Designing a nanobody against a DUF1327 domain-containing protein

This site asks a binder to satisfy different kinds of chemistry at once. The target, a DUF1327 domain-containing protein from Hyphomicrobiales, presents strands whose backbone can take hydrogen bonds, next to a helical face where nonpolar side chains mingle with charged ones. A nanobody must cover the greasy parts without leaving buried polar groups unpaired. All structures and binding outcomes here are computed rather than measured.

Target sequence: MSEIKLTKVEMRPGGQLLYYVRVNTAAGKVELPIAIMEQGSDASNETKVLQSSLAIAEELEGSIRFHLEAKP

Starting nanobody: QVQLQESGGGLVQAGGSLRLSCAASRSTVIILSANWYRQPPGMQRELVATIDHRGRTDYADSVKGRFTISRDRARNTVYLQMNSLKPEDTGVYYCNAEAYDFRTFDLGDYWGQGTQVTVSS

Modelled complex:
């Protein structure tokens, strides 16, 4: 079972919050940095980070599949 | 900073077609989801079409069957194909997208400047 940990590591000017999404998998650690705009609470910030991480992961999957299916 | 740029607007006769394009200002930017809005003259801006990160689409009733939103991963571009255009489709069309920049790690909600579409009767 993969574990996900969110860490707020930086507060940037203009209201951005830098999070690291860390996932421990059987193959190793995966780390995704995401800077979001403040959502109004810690809970809503973390929800946004997770939703955005999912969208990014699905786009990554799609891009890799597209590349693997493309022919030279 | 990330900018979205619309293109493809112009003047067209009723019944005609146009294809609008929306692209990010930098190649390190991934568009995750996108929307097209329009603002008719003297009216409030309204949502026209959406596409989510899985490619699922939705449309305003007034354009359903005539407009198609799509995304080209190879070109990192979102399109709005507009067919069977009517004078009431006249307005400024805006691209809006959630996008992630691999270079800066920024994830944000961005808007283009808008492109004018004018449909003559």

Residues are numbered sequentially along each chain, not by an antibody scheme. At the start, the binder's CDR3 loop lies along the strands, with F105 and L107 forming backbone hydrogen bonds to target A35. CDR1, CDR2 and nearby framework residues face the helical surface. There, binder R54 makes a salt bridge with target E58, and binder R71 and R73 pair with target E59, while binder E98 in CDR3 pairs with target K48. Each step swaps residues in the running best, initially this design, and is compared with it.

Step 1. Computationally, the binder carrying Y100L binds far less favorably than the running best. In CDR3, Y100 hydrogen-bonds to the backbone of target P33 and rests against target I34 and I56. Leucine keeps the nonpolar character but has no ring or hydroxyl. The variant has no reliable pose, so we can only infer that these features help seat the starting design. The swap is dropped.

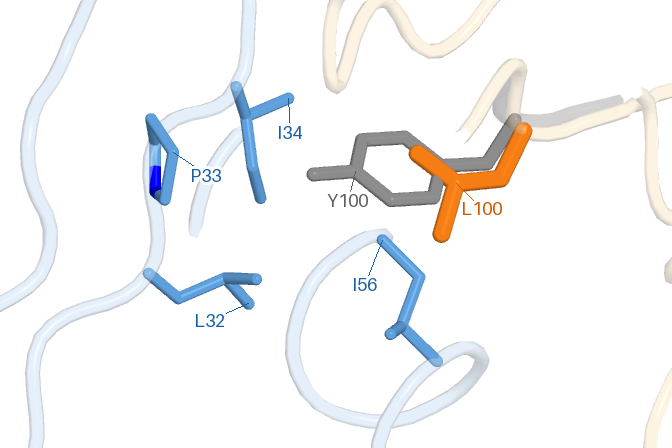
Y100L laid onto the earlier design's pose, with the old side chain gray, the new one orange and target L32, P33, I34 and I56 blue. The close-ups each come from a single predicted structure, whose polar contacts are dashed; the text follows the consensus of the predictions, so the two can differ.

Step 2. Scoring Y100Q suggests much poorer binding to the target. Glutamine can donate hydrogen bonds, but it is shorter and more flexible than tyrosine and offers target I34 and I56 little nonpolar surface. Again the placement is uncertain. Polarity alone seems no substitute, and Y100 stays.

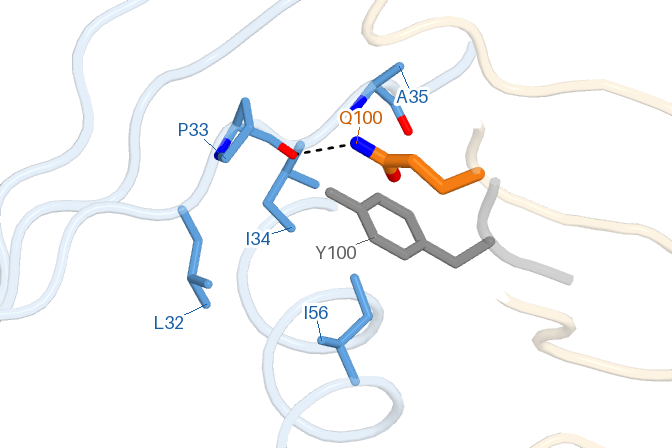
Y100Q, shown with target L32, P33, I34, A35 and I56.

Step 3. Should the binder carry R54E and Y100L, its affinity is predicted to fall sharply. In CDR2, R54 lies against target E58 and forms a salt bridge, so glutamate would bring like charges together. But Y100L alone already gives a large drop, and with no dependable pose we cannot assess the charge reversal. Neither swap is kept.

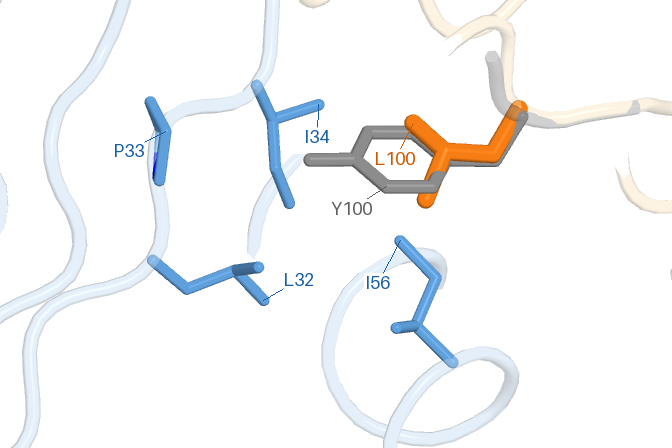
Y100L laid onto the earlier design's pose, beside target L32, P33, I34 and I56.

Step 4. In the calculations, the binder with L32Q compares very unfavorably with the running best. Binder L32, in CDR1, nestles against A55 and I56 on the target's helical face. These side chains offer an amide no hydrogen-bond partner, which probably makes glutamine costly to bury. No trustworthy pose emerges to check this, and leucine stays.

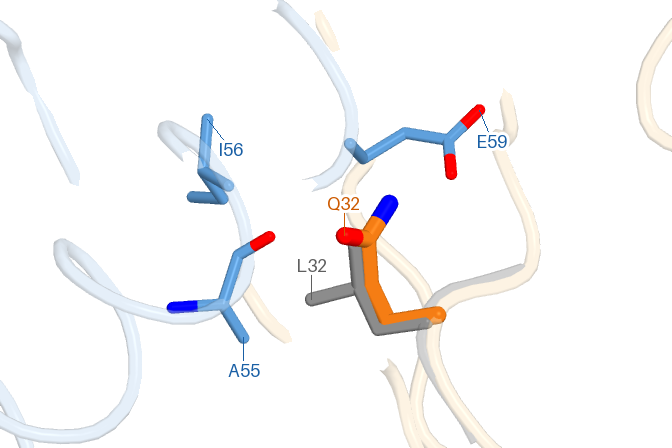
The binder's L32Q laid onto the earlier design's pose, near target A55, I56 and E59.

Step 5. Scoring R103S with D106F suggests much better binding. In CDR3, D106 gives up a salt bridge with target R12 and a hydrogen bond to target Q16, while the new ring spreads over target Q16, A35, I36 and M37. Burying that surface plausibly outweighs the lost polar bonds. Position 103 has no lasting target contact before or after, but neither swap is tested alone, so the credit is shared. Nearby, binder L107 shifts from target I34 to I56, binder Y100 leaves I34, and binder L32 leaves I56. Both swaps enter the running best.

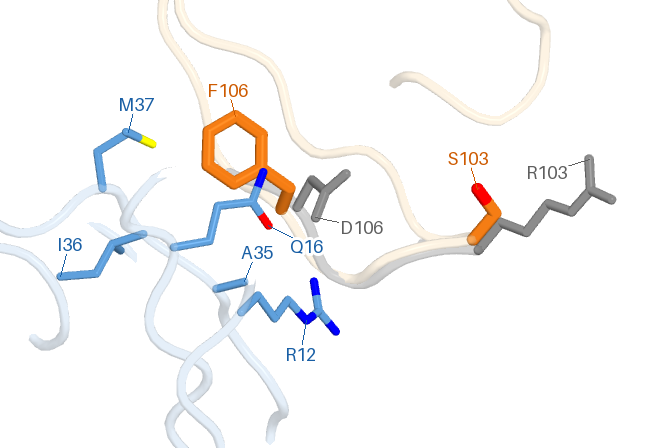
D106F and R103S, shown with target R12, Q16, A35, I36 and M37.

Step 6. Should the binder carry Y100N and L107T, its affinity is expected to fall. N100 loses the hydrogen bond to target P33 and only grazes target I56. T107 keeps the backbone bond to target A35 and the contact with target S52, but no longer reaches I56. Either swap, each smaller and more polar than the original, could be responsible, and both are dropped.

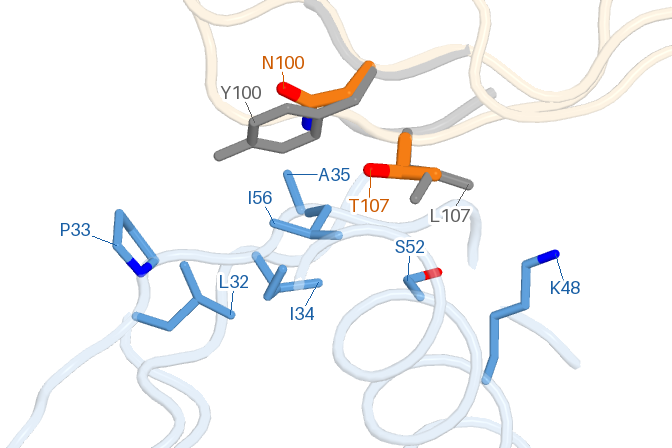
L107T and Y100N, shown with target P33, A35, S52 and I56.

Step 7. Computationally, the binder carrying F105I binds less favorably than the running best. Like phenylalanine, isoleucine sits against target L18 and P33 and keeps the backbone bond to target A35. Elsewhere, binder L32 and Y100 regain target I56 and I34 respectively, while binder R73 loses target F66 and binder L107 loses I56. These contacts give no clear explanation, though isoleucine's branch beside the backbone may fit awkwardly. F105 stays.

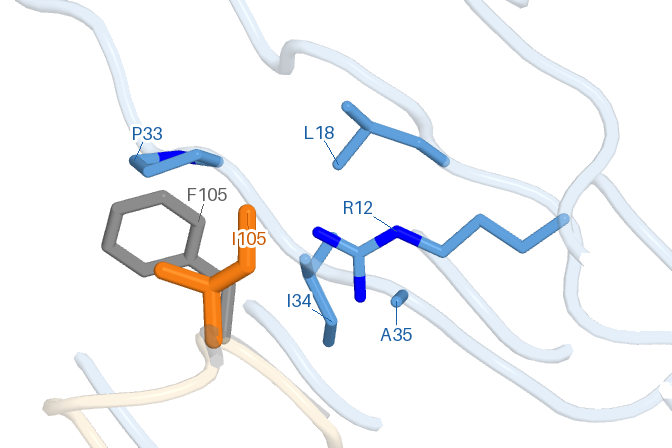
F105I, shown with target R12, L18, P33, I34 and A35.

Step 8. Scoring F105L suggests essentially unchanged binding. Leucine preserves the contacts with target L18 and P33 and the backbone bond to target A35, so a ring appears unnecessary here. It has the same atoms as isoleucine but branches one carbon farther out, which suggests that shape matters. The running best is unchanged.

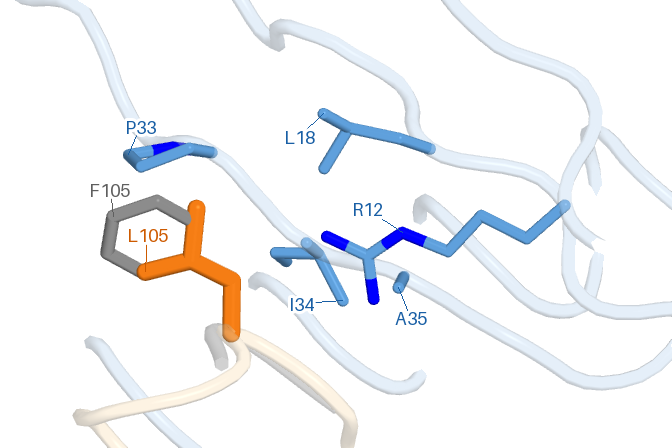
F105L, shown with target R12, L18, P33, I34 and A35.

Step 9. Should the binder carry F105W, its predicted affinity holds steady. The larger ring meets the same target residues, L18 and P33, and the backbone bond to target A35 persists. There seems to be room for extra bulk but no reward for it, and F105 is retained.

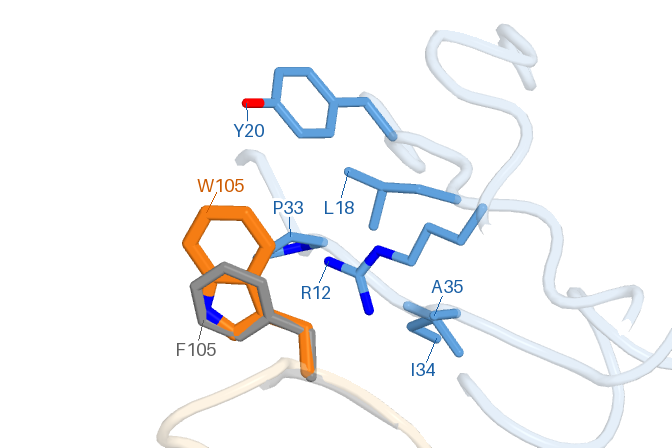
F105W, shown with target L18, Y20, P33 and A35.

Step 10. As modelled, the binder with H53F binds comparably to the running best. In CDR2, histidine lies against target A55 and E58. Phenylalanine keeps these contacts and adds target L54, while binder R73 loses touch with target F66. The small gain and loss may cancel, and the swap is not adopted.

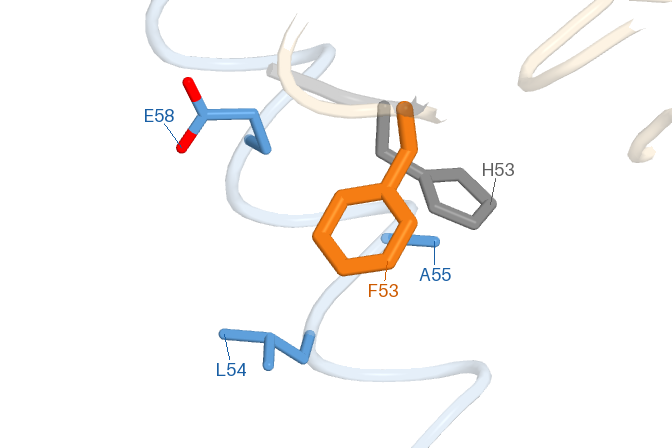
H53F, shown with target L54, A55 and E58.

Step 11. Scoring Y100G with F106Y suggests poorer binding. Glycine gives up the hydrogen bond to target P33 and the contact with target I56, whereas Y106 covers the same target Q16, A35, I36 and M37 as phenylalanine. It is tempting to blame the visible loss, but an added hydroxyl can carry a cost without changing any contact. The swaps are not separated here, and both are dropped.

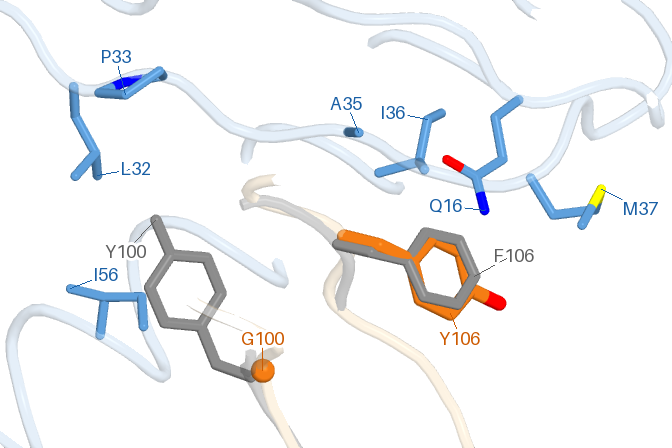
F106Y and Y100G, shown with target Q16, P33, A35, I36, M37 and I56.

Step 12. Should the binder carry Y100I and F106I, its affinity is predicted to drop steeply. Two flat rings become compact, branched side chains, one formerly at target P33 and I56, the other over the patch around target I36 and M37. The pose is too uncertain to show new contacts or apportion the loss. Both rings stay.

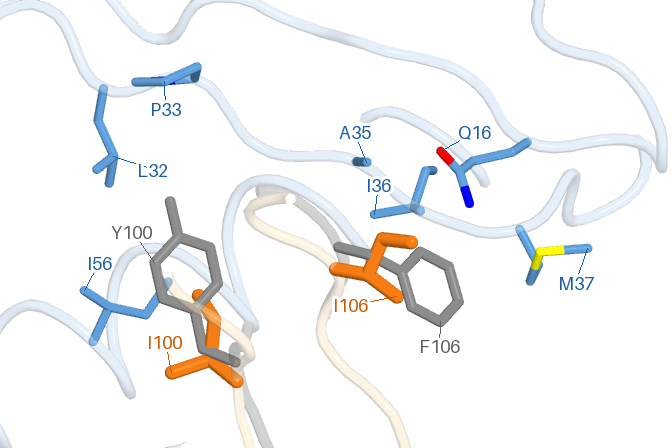
F106I and Y100I, shown with target Q16, P33, A35, I36, M37 and I56.

Step 13. Computationally, the binder carrying I30T is on a par with the running best. This CDR1 position leans on target E59 with either side chain. Threonine is similarly branched, and its hydroxyl is probably easy to accommodate beside a charged neighbor. I30 is retained.

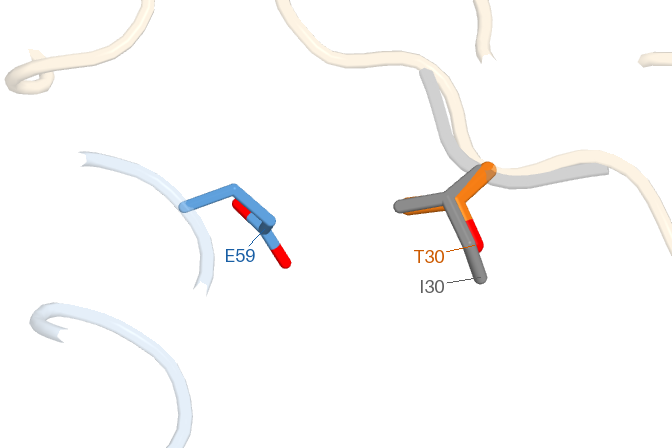
I30T, shown with target E59.

Step 14. Scoring L107V suggests better binding. Valine keeps the backbone bond to target A35 and the contact with target S52. It no longer reaches target I56, but binder L32 regains that residue. A compact, nonpolar side chain that favors an extended backbone may suit this pairing with the strand and let CDR1 settle closer. The swap joins the running best.

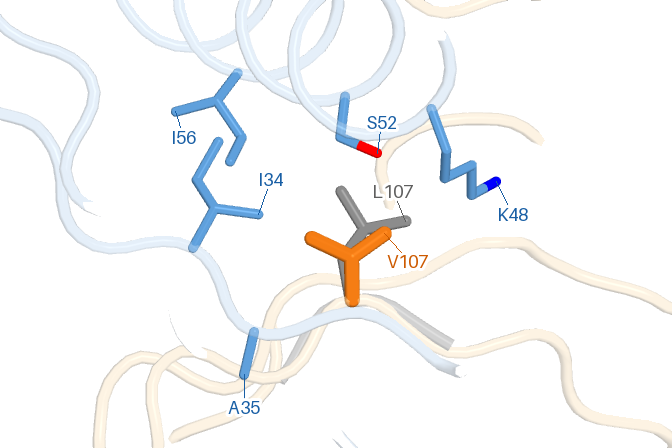
L107V, shown with target I34, A35, K48, S52 and I56.

Step 15. Should the binder carry L32K and F105Q, its affinity is expected to fall a long way. Binder K32 hydrogen-bonds to target S52 and still touches target A55, but leaves I56 and E59. Q105 hydrogen-bonds to target R12 and keeps target P33 and A35, but leaves L18. Binder Y100 regains target I34, while binder R73 and V107 lose target F66 and S52 respectively. The new hydrogen bonds apparently cannot repay the lost nonpolar contact, and the pair is dropped.

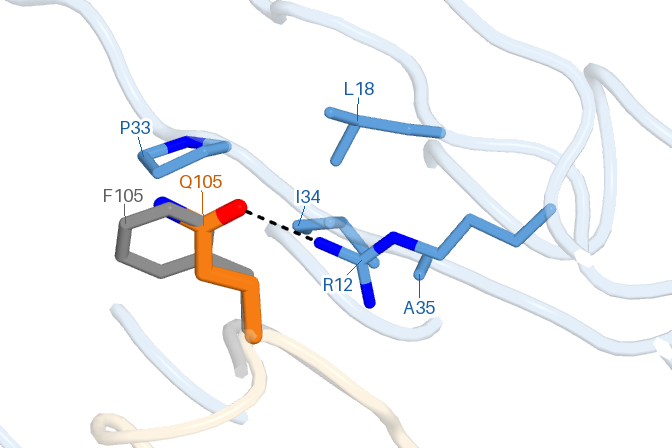
F105Q, shown with target R12, L18, P33, I34 and A35.

Step 16. In the calculations, the binder with F105G and F106L binds far less favorably than the running best. G105 keeps the backbone bond to target A35 but uncovers target L18 and P33. L106 touches target Q16 and A35 but falls short of I36 and M37. Whichever swap matters more, backbone pairing seems insufficient without side-chain cover. Neither is kept.

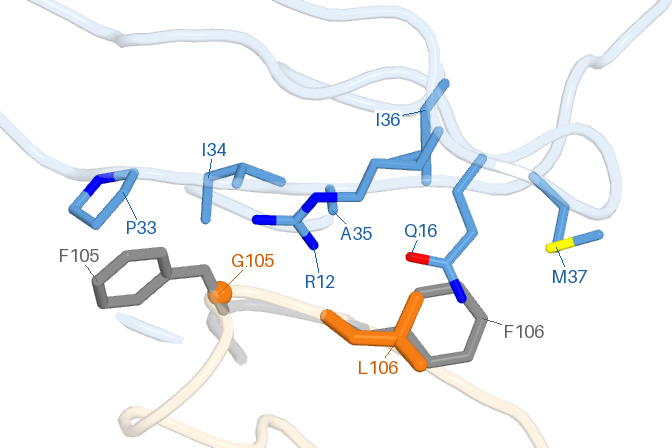
F106L and F105G, shown with target Q16, P33, A35, I36 and M37.

Step 17. Scoring I31L with Y100G suggests roughly unchanged binding. In CDR1, position 31 only brushes target E59 either way, while glycine again forfeits target P33 and I56. Binder V107 picks up I56, but binder I30, L32 and A74 lose target E59, A55 and F66 respectively. The contacts do not explain this tolerance. Y100 is evidently dispensable in at least one setting, which cautions against blaming glycine alone in step 11. The running best stands.

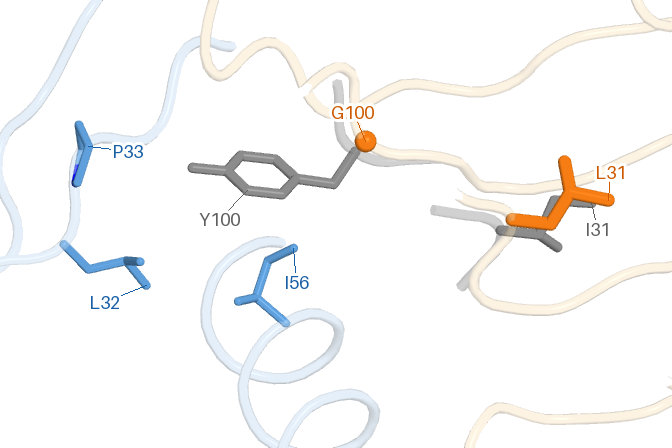
Y100G and I31L, shown with target L32, P33 and I56.

Step 18. Should the binder carry I31T, its predicted affinity stays about level. Threonine, like isoleucine, hardly meets target E59. Binder L32 loses E59 and binder R73 loses target F66, at no apparent cost. Position 31 looks peripheral, and the swap is not adopted.

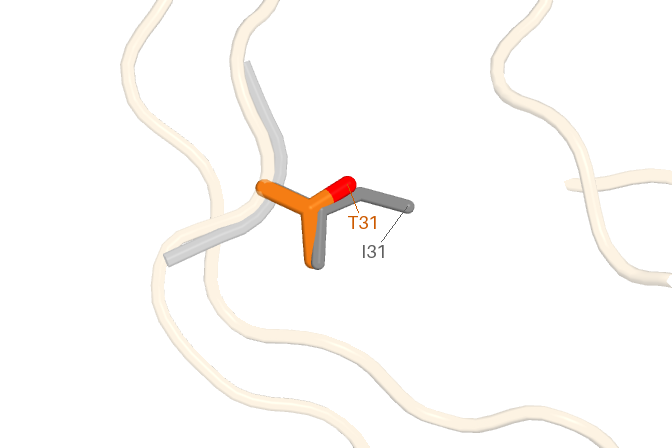
I31T, with no target residue close enough to be drawn.

Step 19. Computationally, the binder carrying Y100D and T104I binds far less favorably than the running best. D100 still touches target I56 but loses the bond to target P33, and I104 keeps the backbone hydrogen bond with target R12. Binder V107 gains I56, while binder L32 loses it, binder F105 leaves target L18, and binder H53 loses a hydrogen bond to target E58. A charge beside nonpolar I56 is a plausible cause, though T104I may contribute. Both are dropped.

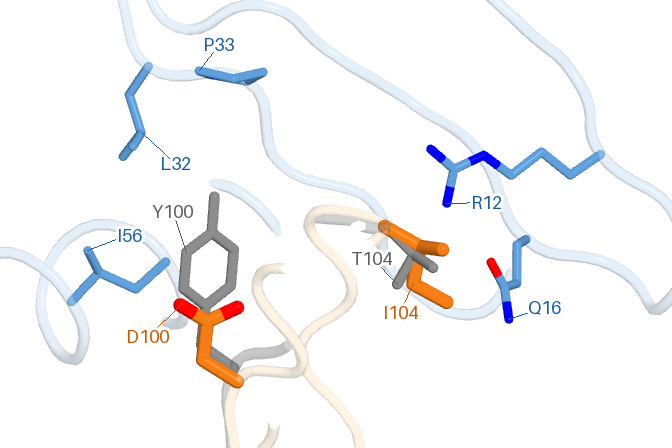
T104I and Y100D, shown with target R12, Q16, P33 and I56.

The best design overall carries R103S, D106F and L107V. It is predicted to bind far better than the starting nanobody, with moderate confidence in the modelled interface.

Final nanobody: QVQLQESGGGLVQAGGSLRLSCAASRSTVIILSANWYRQPPGMQRELVATIDHRGRTDYADSVKGRFTISRDRARNTVYLQMNSLKPEDTGVYYCNAEAYDFSTFFVGDYWGQGTQVTVSS

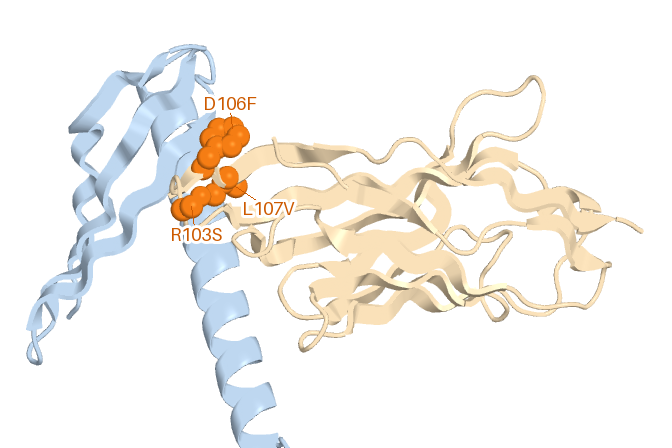
The final complex, with the target pale blue, the binder pale orange and side chains that differ from the start as orange spheres.

The predictions favor a CDR3 that pairs with the backbone of target A35 and covers the surrounding nonpolar surface. Binder position 105 suits phenylalanine, leucine or tryptophan over target L18 and P33. At 106 the favored residue is phenylalanine, reaching target I36 and M37, though its benefit is seen only together with S103. At 107, valine is preferred to leucine. Tyrosine is the safest choice at 100, where it links target P33 and I56, although one glycine variant does about as well.

On the helical face, the predictions favor leucine at binder position 32, against target A55 and I56. Binder positions 30, 31 and 53 accept the swaps tried. The best design also retains salt bridges from binder R54, R71, R73 and E98 to target E58, E59 and K48, but their individual worth is untested. The computed results argue against polar or charged replacements at binder positions 32 and 100, isoleucine at 105, and shrinking 105 and 106 together.